Nanobody design against a 4a-hydroxytetrahydrobiopterin dehydratase

The starting design is a nanobody (VHH) modelled against the helices, loops and a strand of 4a-hydroxytetrahydrobiopterin dehydratase from Thiotrichaceae. The target sequence may be just one domain of the enzyme.

Target: MADSSDLTDWRIDNKPPVMTKRYEFESYDKTRLFVNALADLSENTGYFPNLTFSQTQATVTIFTDEPKLGDKEFDFALDTDKIGSQYSKISVSNYD

Starting design: EVQLVESGGGLVQPGGSLRLSCAASGVTTDDSIMGWFRQAPGKGREFVATHRNTADGYRTNYADSVKGRFTISRDNAGNSVYLQMNSLRAEDTAVYYCLFMDLSFIPGGEMGSYWGQGTQVTVSS

Here is the predicted structure of the unmutated complex.
């Protein structure tokens, strides 16, 4: 069971209850790997976020029709981060 | 622009059948997921079924509550998805929403997920 303390760099809003994260990629090949893996996750779990993507970015919006985000939304966000860690670029190196 | 039009909802008795349709326009359909979700009064949106075209064919997924009673299918062009609902029960009463998730990238655009406005299914004696 996950909660907001287990998540990094997600923007969490309460009205409406949503979580949003933007991922950046070095190339379209990486973006496509992320999008396909997210689609696989959605098919396997039955949870489908709102997704927008372009050549080198993807924005995932996790929402609920309930009054607040629950365990399945936070769990989906954690699984999305696992996919992101495989494919998205790490921005900390930009200070080098 | 992407538009999704659902149809086929209505009032039916328990044990009856309905067939829902969702037509997508303004899309390419080579790599995409289409599906059905539902929302009963006072509840959140619930996964029902998905159909994904793939390079090797397609695959389908169903919620446990509908397996054996509902069948998702897609036309040969891939713009329309259907949900055949058999052996309907009162608990199937809901607004049914179509999902289209475009996994194809079109240069110069943004792609992603789109939802229809819903069609009402009422199962009542």
């Amino acid at each position: 069971m996950a909660d907001s303390s287990d998540l990094t760099d997600w923007r969490i809003d309460n009205k409406p209850p949503v979580m949003t994260k933007r991922y950046e990629f070095e190339s379209y090949d990486k973006t496509r790997l992320f999008v396909n893996a997210l689609a696989d996750l959605s098919e396997n779990t039955g949870y489908f976020p709102n997704l927008t993507f372009s050549q080198t970015q993807a924005t995932v919006t996790i929402f609920t029709d309930e009054p607040k985000l629950g365990d399945k939304e936070f769990d989906f966000a954690l699984d999305t981060d696992k996919i992101g860690s495989q494919y998205s670029k790490i921005s900390v190196s930009n200070y080098d | 622009e992407v538009q999704l039009v659902e149809s086929g909802g209505g009032l039916v008795q328990p044990g009856g059948s309905l067939r829902l349709s969702c037509a997508a326009s303004g899309v390419t359909t080579d790599d995409s997921i289409m599906g059905w979700f539902r929302q009963a009064p006072g509840k959140g949106r619930e996964f029902v079924a998905t159909h994904r075209n793939t390079a090797d064919g397609y695959r389908t997924n169903y919620a446990d509550s509908v397996k054996g009673r509902f069948t998702i299918s897609r036309d040969n062009a891939g713009n329309s998805v259907y949900l055949q609902m058999n052996s309907l029960r009162a608990e199937d009463t809901a607004v049914y929403y179509c999902l289209f998730m475009d996994l194809s990238f079109i240069p110069g655009g943004e792609m992603g997920s789109y939802w229809g406005q819903g069609t009402q299914v009422t199962v009542s004696s």

Residues are numbered sequentially along each chain, not by an antibody scheme. All structures and effects on binding described here come from prediction, and none is a laboratory measurement.

The binder's Ile33, Phe37, Thr50, Leu99 and Met101 gather around Phe48 in a target loop. On the target's helical surface, Asp40 and Glu43 form salt bridges with the binder's Arg52 and Arg59, while Arg32 pairs with the binder's Asp31. In CDR3, Met111 and Ser113 make backbone hydrogen bonds to the target strand at Phe53 and Leu51. Each design below is made from, and compared with, the best so far, called the reference.

1. What happens on changing the binder's isoleucine 106 to aspartate, at a CDR3 position with no steady target contact? The mutation is predicted to be neutral, and the starting design remains the reference. Asp106 finds no lasting partner either, which probably explains why swapping a hydrophobic side chain for a charged one matters so little.

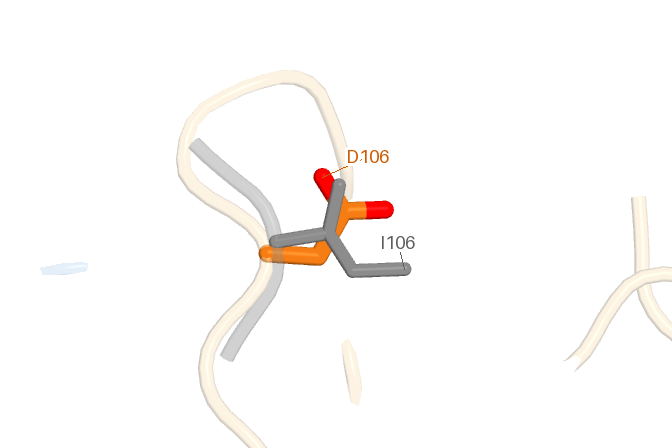
Isoleucine 106 to aspartate, with no target residue near enough to draw; close-ups show old side chains in gray, new ones in orange and target residues in blue. These views use one predicted model apiece and draw its polar contacts as dashes; the text follows the consensus of the predictions, so the two can differ.

2. In CDR2, Thr50 packs against the target's Phe48, while Arg52 hydrogen-bonds to Asn36 and forms salt bridges with Asp40 and Glu43. How does the binder fare with threonine 50 to tryptophan and arginine 52 to tyrosine? Predicted affinity is far lower, and the pair is dropped. The model cannot place this binder with confidence. Tryptophan may crowd Phe48, and tyrosine lacks the charge to complement the acidic residues, but their effects cannot be separated.

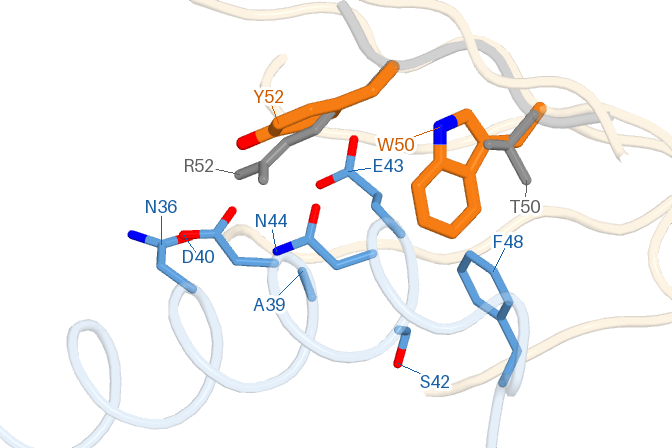
Threonine 50 to tryptophan and arginine 52 to tyrosine, overlaid on the reference pose near the target's Asp40, Glu43 and Phe48.

3. What follows from arginine 52 to lysine, at that same acidic patch, together with phenylalanine 105 to glycine, where the CDR3 ring lies against the target's Tyr28 and Gln55? The modelled interaction gets much weaker, so neither is kept. Lys52 holds Asn36 and Asp40 but loses Glu43, and Gly105 reaches Tyr28 and Gln55 only through backbone hydrogen bonds. The binder's Thr50, Asp56 and Asn61 gain hydrogen bonds, but Ile33 and Thr50 no longer pack on Phe48. The new polar contacts apparently cannot replace what is lost, though either mutation could be responsible.

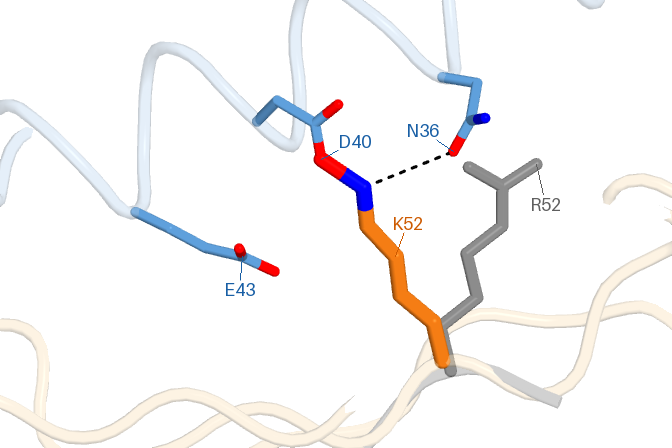
Arginine 52 to lysine beside the target's Asn36, Asp40 and Glu43, with the old binder overlaid on the new pose.

4. Leu103 in CDR3 touches the target's Ala39 and makes a backbone hydrogen bond to Arg32. What does leucine 103 to methionine do? Predicted affinity is essentially unchanged, and the reference stands. Met103 lacks that hydrogen bond but rests on Val35 and Ala39. A similarly sized nonpolar side chain seems to suit this hydrophobic spot about equally well.

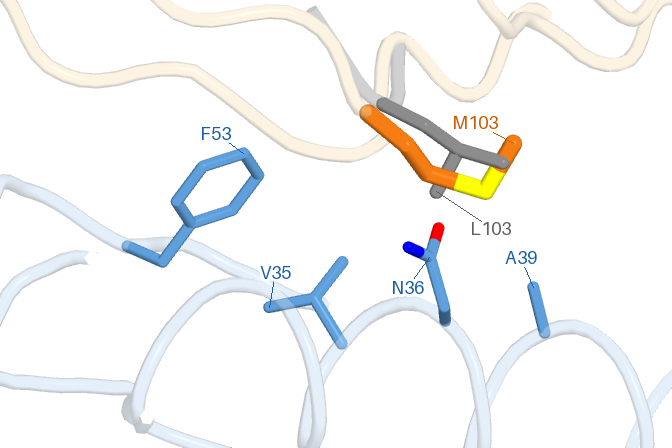
Leucine 103 to methionine among the target's Val35, Asn36, Ala39 and Phe53.

5. Ile33 in CDR1 packs against the target's Glu43 and Phe48, and Ser104 in CDR3 only grazes Arg32 and Phe53. What is the effect of isoleucine 33 to proline with serine 104 to aspartate? The pair is predicted to be beneficial, and this design becomes the reference. Pro33 merely brushes the target, and Asp104 has no steady contact. The binder's Met101 gains packing on Ala39 and Leu51, Leu103 shifts from Ala39 to Val35, and both Asp31 and Leu103 lose their bonds to Arg32. These contacts do not readily explain the gain or assign it to either mutation.

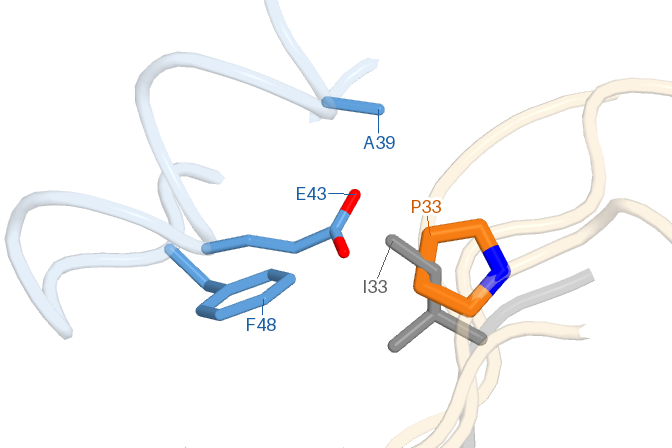
Isoleucine 33 to proline near the target's Ala39, Glu43 and Phe48.

6. With Leu103 now resting on the target's Val35 and Asn36, how does leucine 103 to lysine turn out? It is predicted to be strongly deleterious and is discarded. No reliable binding pose emerges. Since methionine was tolerated, the likely problem is a positive charge on a largely nonpolar patch, not far from the target's own Arg32.

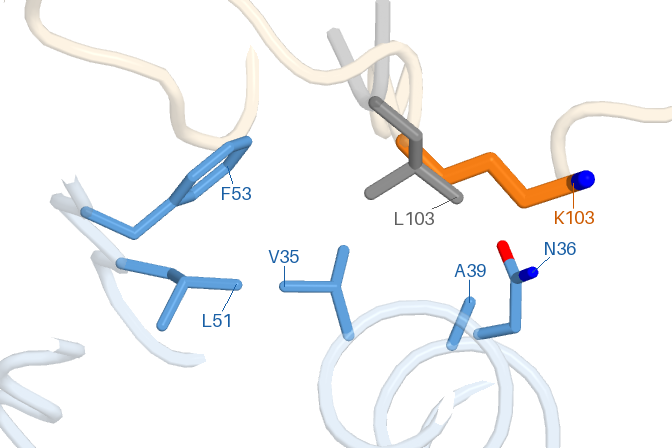
Leucine 103 to lysine near the target's Val35, Asn36, Ala39, Leu51 and Phe53.

7. Both Thr50 in CDR2 and Leu99 in CDR3 lie against the target's Phe48. What comes of threonine 50 to valine plus leucine 99 to aspartate? The combination is heavily disfavored by the calculation and is not kept. Its placement on the target is uncertain. Valine is close to threonine in shape, whereas burying aspartate beside an aromatic ring is usually costly, so Asp99 is the likelier cause, although it is not tested alone.

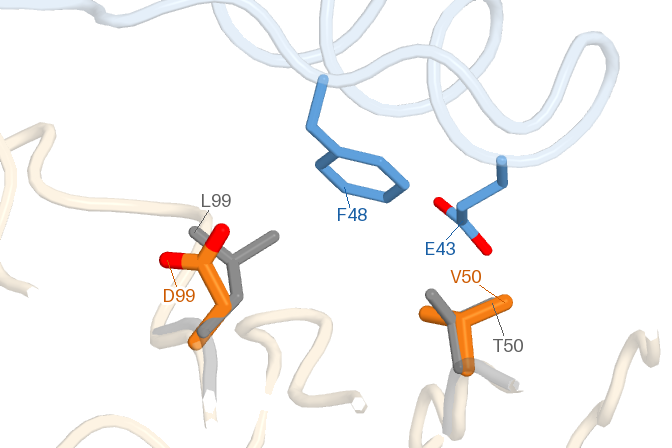
Threonine 50 to valine and leucine 99 to aspartate, overlaid on the reference pose by the target's Glu43 and Phe48.

8. Ser113 in CDR3 hydrogen-bonds to the target's backbone at Pro49 and Leu51 and touches Asn50. What if serine 113 to asparagine accompanies threonine 50 to glutamine, at the binder's contact with Phe48? The mutations are predicted to impair binding severely, leaving the reference in place. The model settles on no dependable pose. Asparagine may be too long for serine's close fit to the backbone, and glutamine may fit poorly beside Phe48; either could account for the loss.

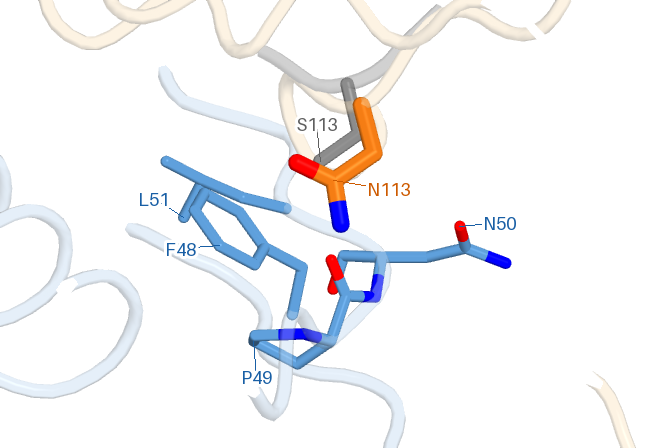
Serine 113 to asparagine, overlaid on the reference pose along the target's Phe48, Pro49, Asn50 and Leu51.

9. Met111 in CDR3 pairs backbones with the target's Phe53 and packs against it, while Arg52 still engages Asn36, Asp40 and Glu43. How do arginine 52 to glutamine and methionine 111 to tyrosine fare? Predicted affinity falls sharply, and both are set aside. The complex is too uncertain for its contacts to be read. Glutamine cannot form salt bridges, which is a plausible cause, but a bulky Tyr111 might also disturb the strand pairing.

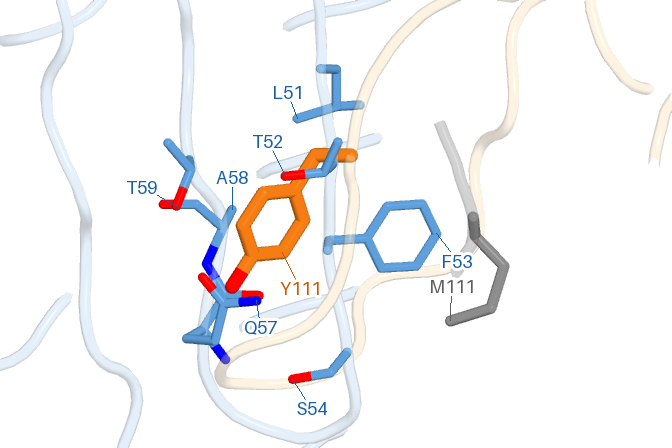
Methionine 111 to tyrosine, overlaid on the reference pose near the target's Thr52, Phe53 and Ser54.

10. What about arginine 52 to leucine, facing the acidic patch, with glycine 112 to leucine, where CDR3 skims the target's Leu51, Thr52 and Phe53? The modelled interaction becomes far weaker, and the reference is retained. There is again no trustworthy pose. Leucine offers nothing to the target's carboxylates, and a side chain at 112 may obstruct the close approach to the strand. Every replacement of Arg52 has fared badly, though always alongside another mutation.

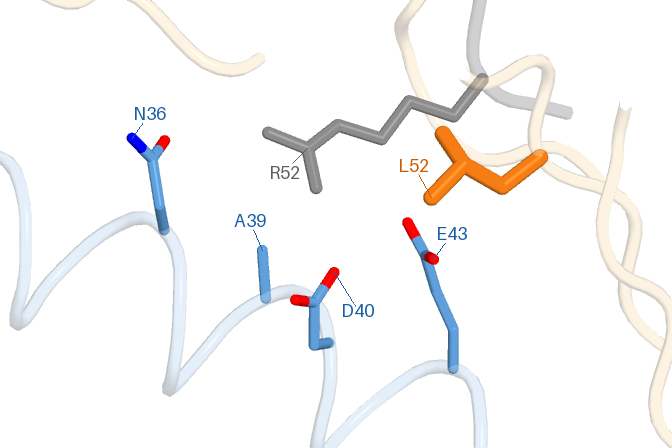
Arginine 52 to leucine near the target's Asn36, Ala39, Asp40 and Glu43.

11. In the current reference, Phe105 packs against the target's Tyr28, Ser54 and Gln55. What does phenylalanine 105 to isoleucine do? It is strongly disfavored by the calculation and is not adopted. Ile105 sits against Arg32, Phe53 and Gln55, leaving Tyr28 and Ser54. That lost packing may be the cost, and it is evidently not offset by the binder's Arg45 regaining a salt bridge with Asp65 or Leu103 returning to Ala39.

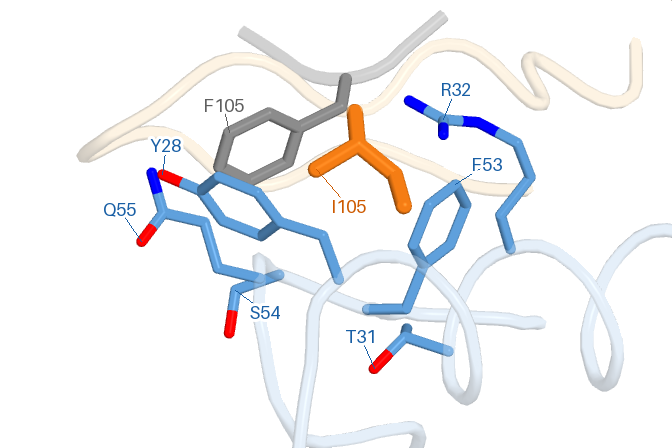
Phenylalanine 105 to isoleucine among the target's Tyr28, Arg32, Phe53, Ser54 and Gln55.

12. Thr50 contacts the target's Phe48, and Leu103 contacts Val35 and Asn36. What results from threonine 50 to isoleucine with leucine 103 to glutamine? The pair is predicted to be highly deleterious and goes no further. The binder cannot be positioned reliably. A polar residue at 103 may suit the patch poorly, as lysine seemed to, but the added bulk at 50 could contribute too.

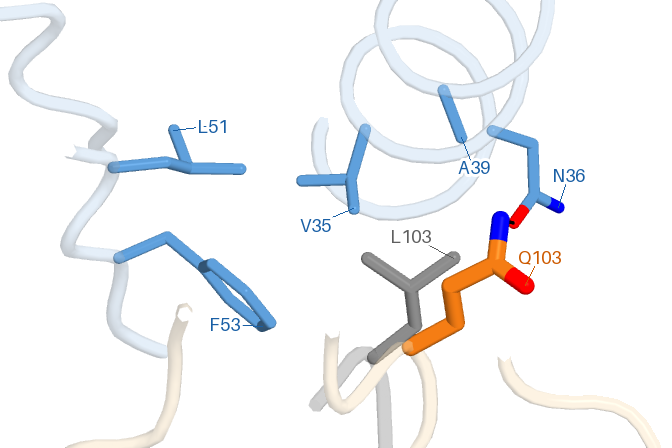
Leucine 103 to glutamine near the target's Val35, Asn36, Ala39, Leu51 and Phe53.

13. Met111 meets the target's Phe53 through both backbone and side chain. What is the outcome of methionine 111 to glycine? The change is predicted to be neutral, so the reference stays. Gly111 loses the packing but keeps the backbone hydrogen bond, while the binder's Met101 picks up Leu38 and Leu103 picks up Ala39. The main chain appears to supply most of what this position contributes.

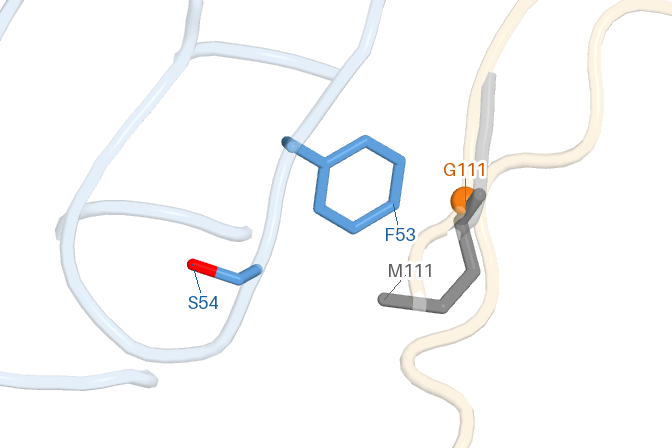
Methionine 111 to glycine beside the target's Phe53 and Ser54.

14. Leu99 belongs to the cluster around the target's Phe48. How does leucine 99 to tryptophan affect the complex? Predicted affinity is much lower, and leucine is retained. Trp99 still touches Phe48 and the binder's Phe47 joins it, but Met101 loses Phe48 and Leu103 loses Asn36. The large ring probably displaces its neighbors in a pocket that leucine already fills well.

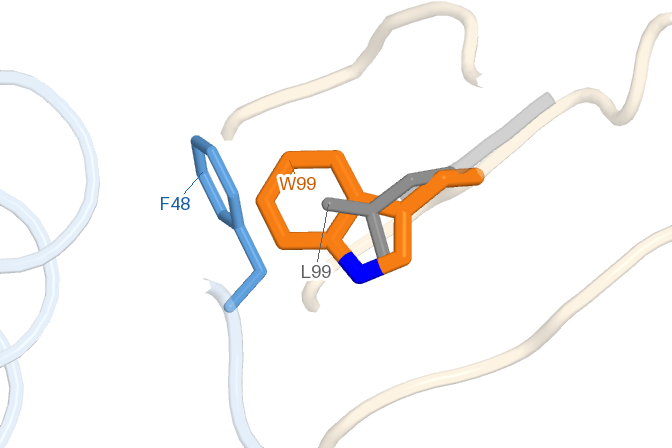
Leucine 99 to tryptophan against the target's Phe48.

15. Pro33 only brushes the target's Ala39, Glu43 and Phe48, while Met111 packs and pairs with Phe53. What happens with proline 33 to isoleucine and methionine 111 to glycine together? They are predicted to improve binding, and this design becomes the reference. Ile33 again packs on Glu43 and Phe48, and Gly111 keeps the backbone bond. The binder's Asp31 and Leu103 recover their bonds to Arg32, and Arg45 its salt bridge with Asp65, though Met101 and Leu103 give up some packing. Because Gly111 alone was neutral, the gain probably comes from restoring Ile33, which also suggests that Asp104 was the useful part of design 5.

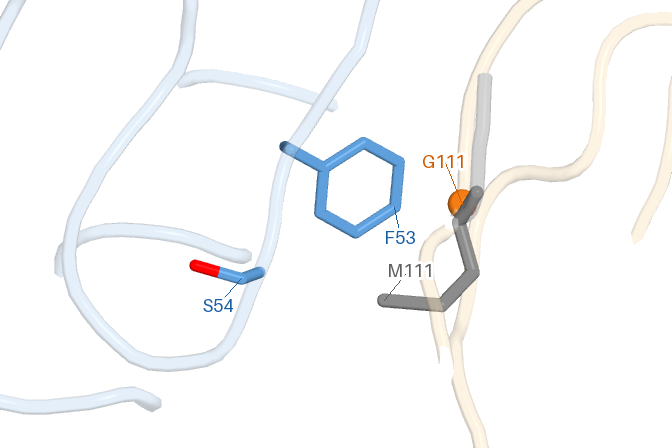
Methionine 111 to glycine next to the target's Phe53 and Ser54.

16. In this reference, Phe105 lies against the target's Tyr28, Phe53, Ser54 and Gln55. What does phenylalanine 105 to isoleucine do here? The modelled interaction gets stronger, and the mutation is kept. Ile105 packs on Tyr28, Phe53 and Ser54 and adds a backbone hydrogen bond to Tyr28. The binder's Ile33 and Met101 gain Ala39 and Asp102 gains Phe53, while Leu103 leaves Val35 and Ala39. The reversal from design 11 suggests that the residues at 33 and 111 influence how CDR3 settles, here letting isoleucine stay against Tyr28.

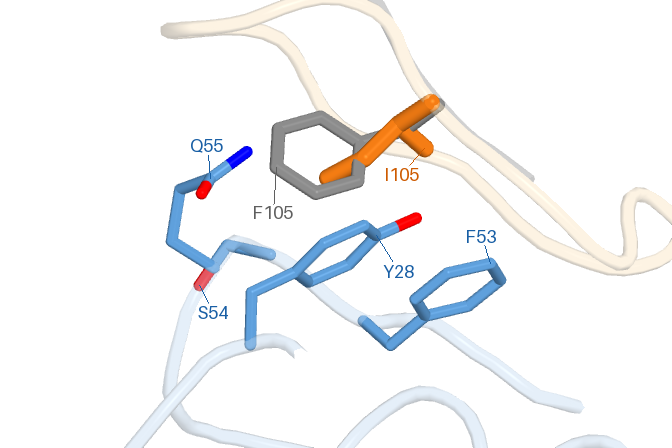
Phenylalanine 105 to isoleucine among the target's Tyr28, Phe53, Ser54 and Gln55.

Design 16 is the best overall, with a confidently modelled interface and far higher predicted affinity than the start. It carries serine 104 to aspartate, phenylalanine 105 to isoleucine and methionine 111 to glycine. In this complex, Asp104 forms a salt bridge with the target's Arg32 and a hydrogen bond to Tyr28.

Final design: EVQLVESGGGLVQPGGSLRLSCAASGVTTDDSIMGWFRQAPGKGREFVATHRNTADGYRTNYADSVKGRFTISRDNAGNSVYLQMNSLRAEDTAVYYCLFMDLDIIPGGEGGSYWGQGTQVTVSS

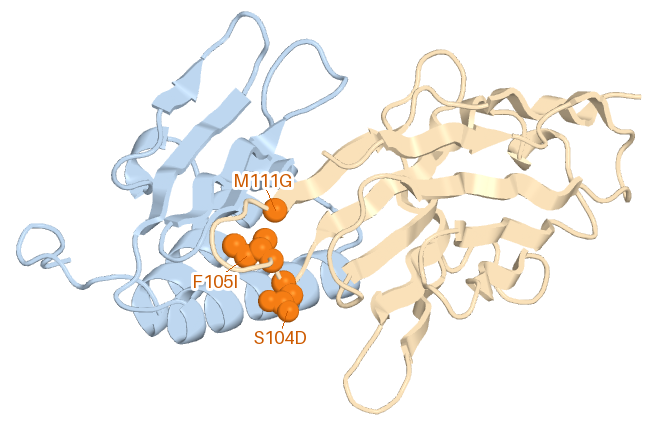
The whole final complex, with the target in pale blue, the binder in pale orange and side chains that differ from the start as orange spheres.

Against this target, the predictions favor a snug, mostly nonpolar pocket around its Phe48, built from the binder's Ile33, Phe37, Thr50, Leu99 and Met101. They favor charge matching on the helical surface, with Arg52 and Arg59 facing the target's Asp40 and Glu43, and Asp31 and Asp104 facing its Arg32. Along the target strand, backbone pairing through binder positions 111 and 113 persists, with glycine sufficient at 111. Binder position 103 suits leucine or methionine, and 105 suits a hydrophobic side chain that stays against the target's Tyr28, the better choice depending on the rest of the binder.

The calculations argue against extra bulk at binder position 99 and a positive charge at 103. They also discourage aspartate at 99, glutamine at 103 and replacing Thr50, Arg52, Gly112 or Ser113, although that evidence comes only from paired mutations.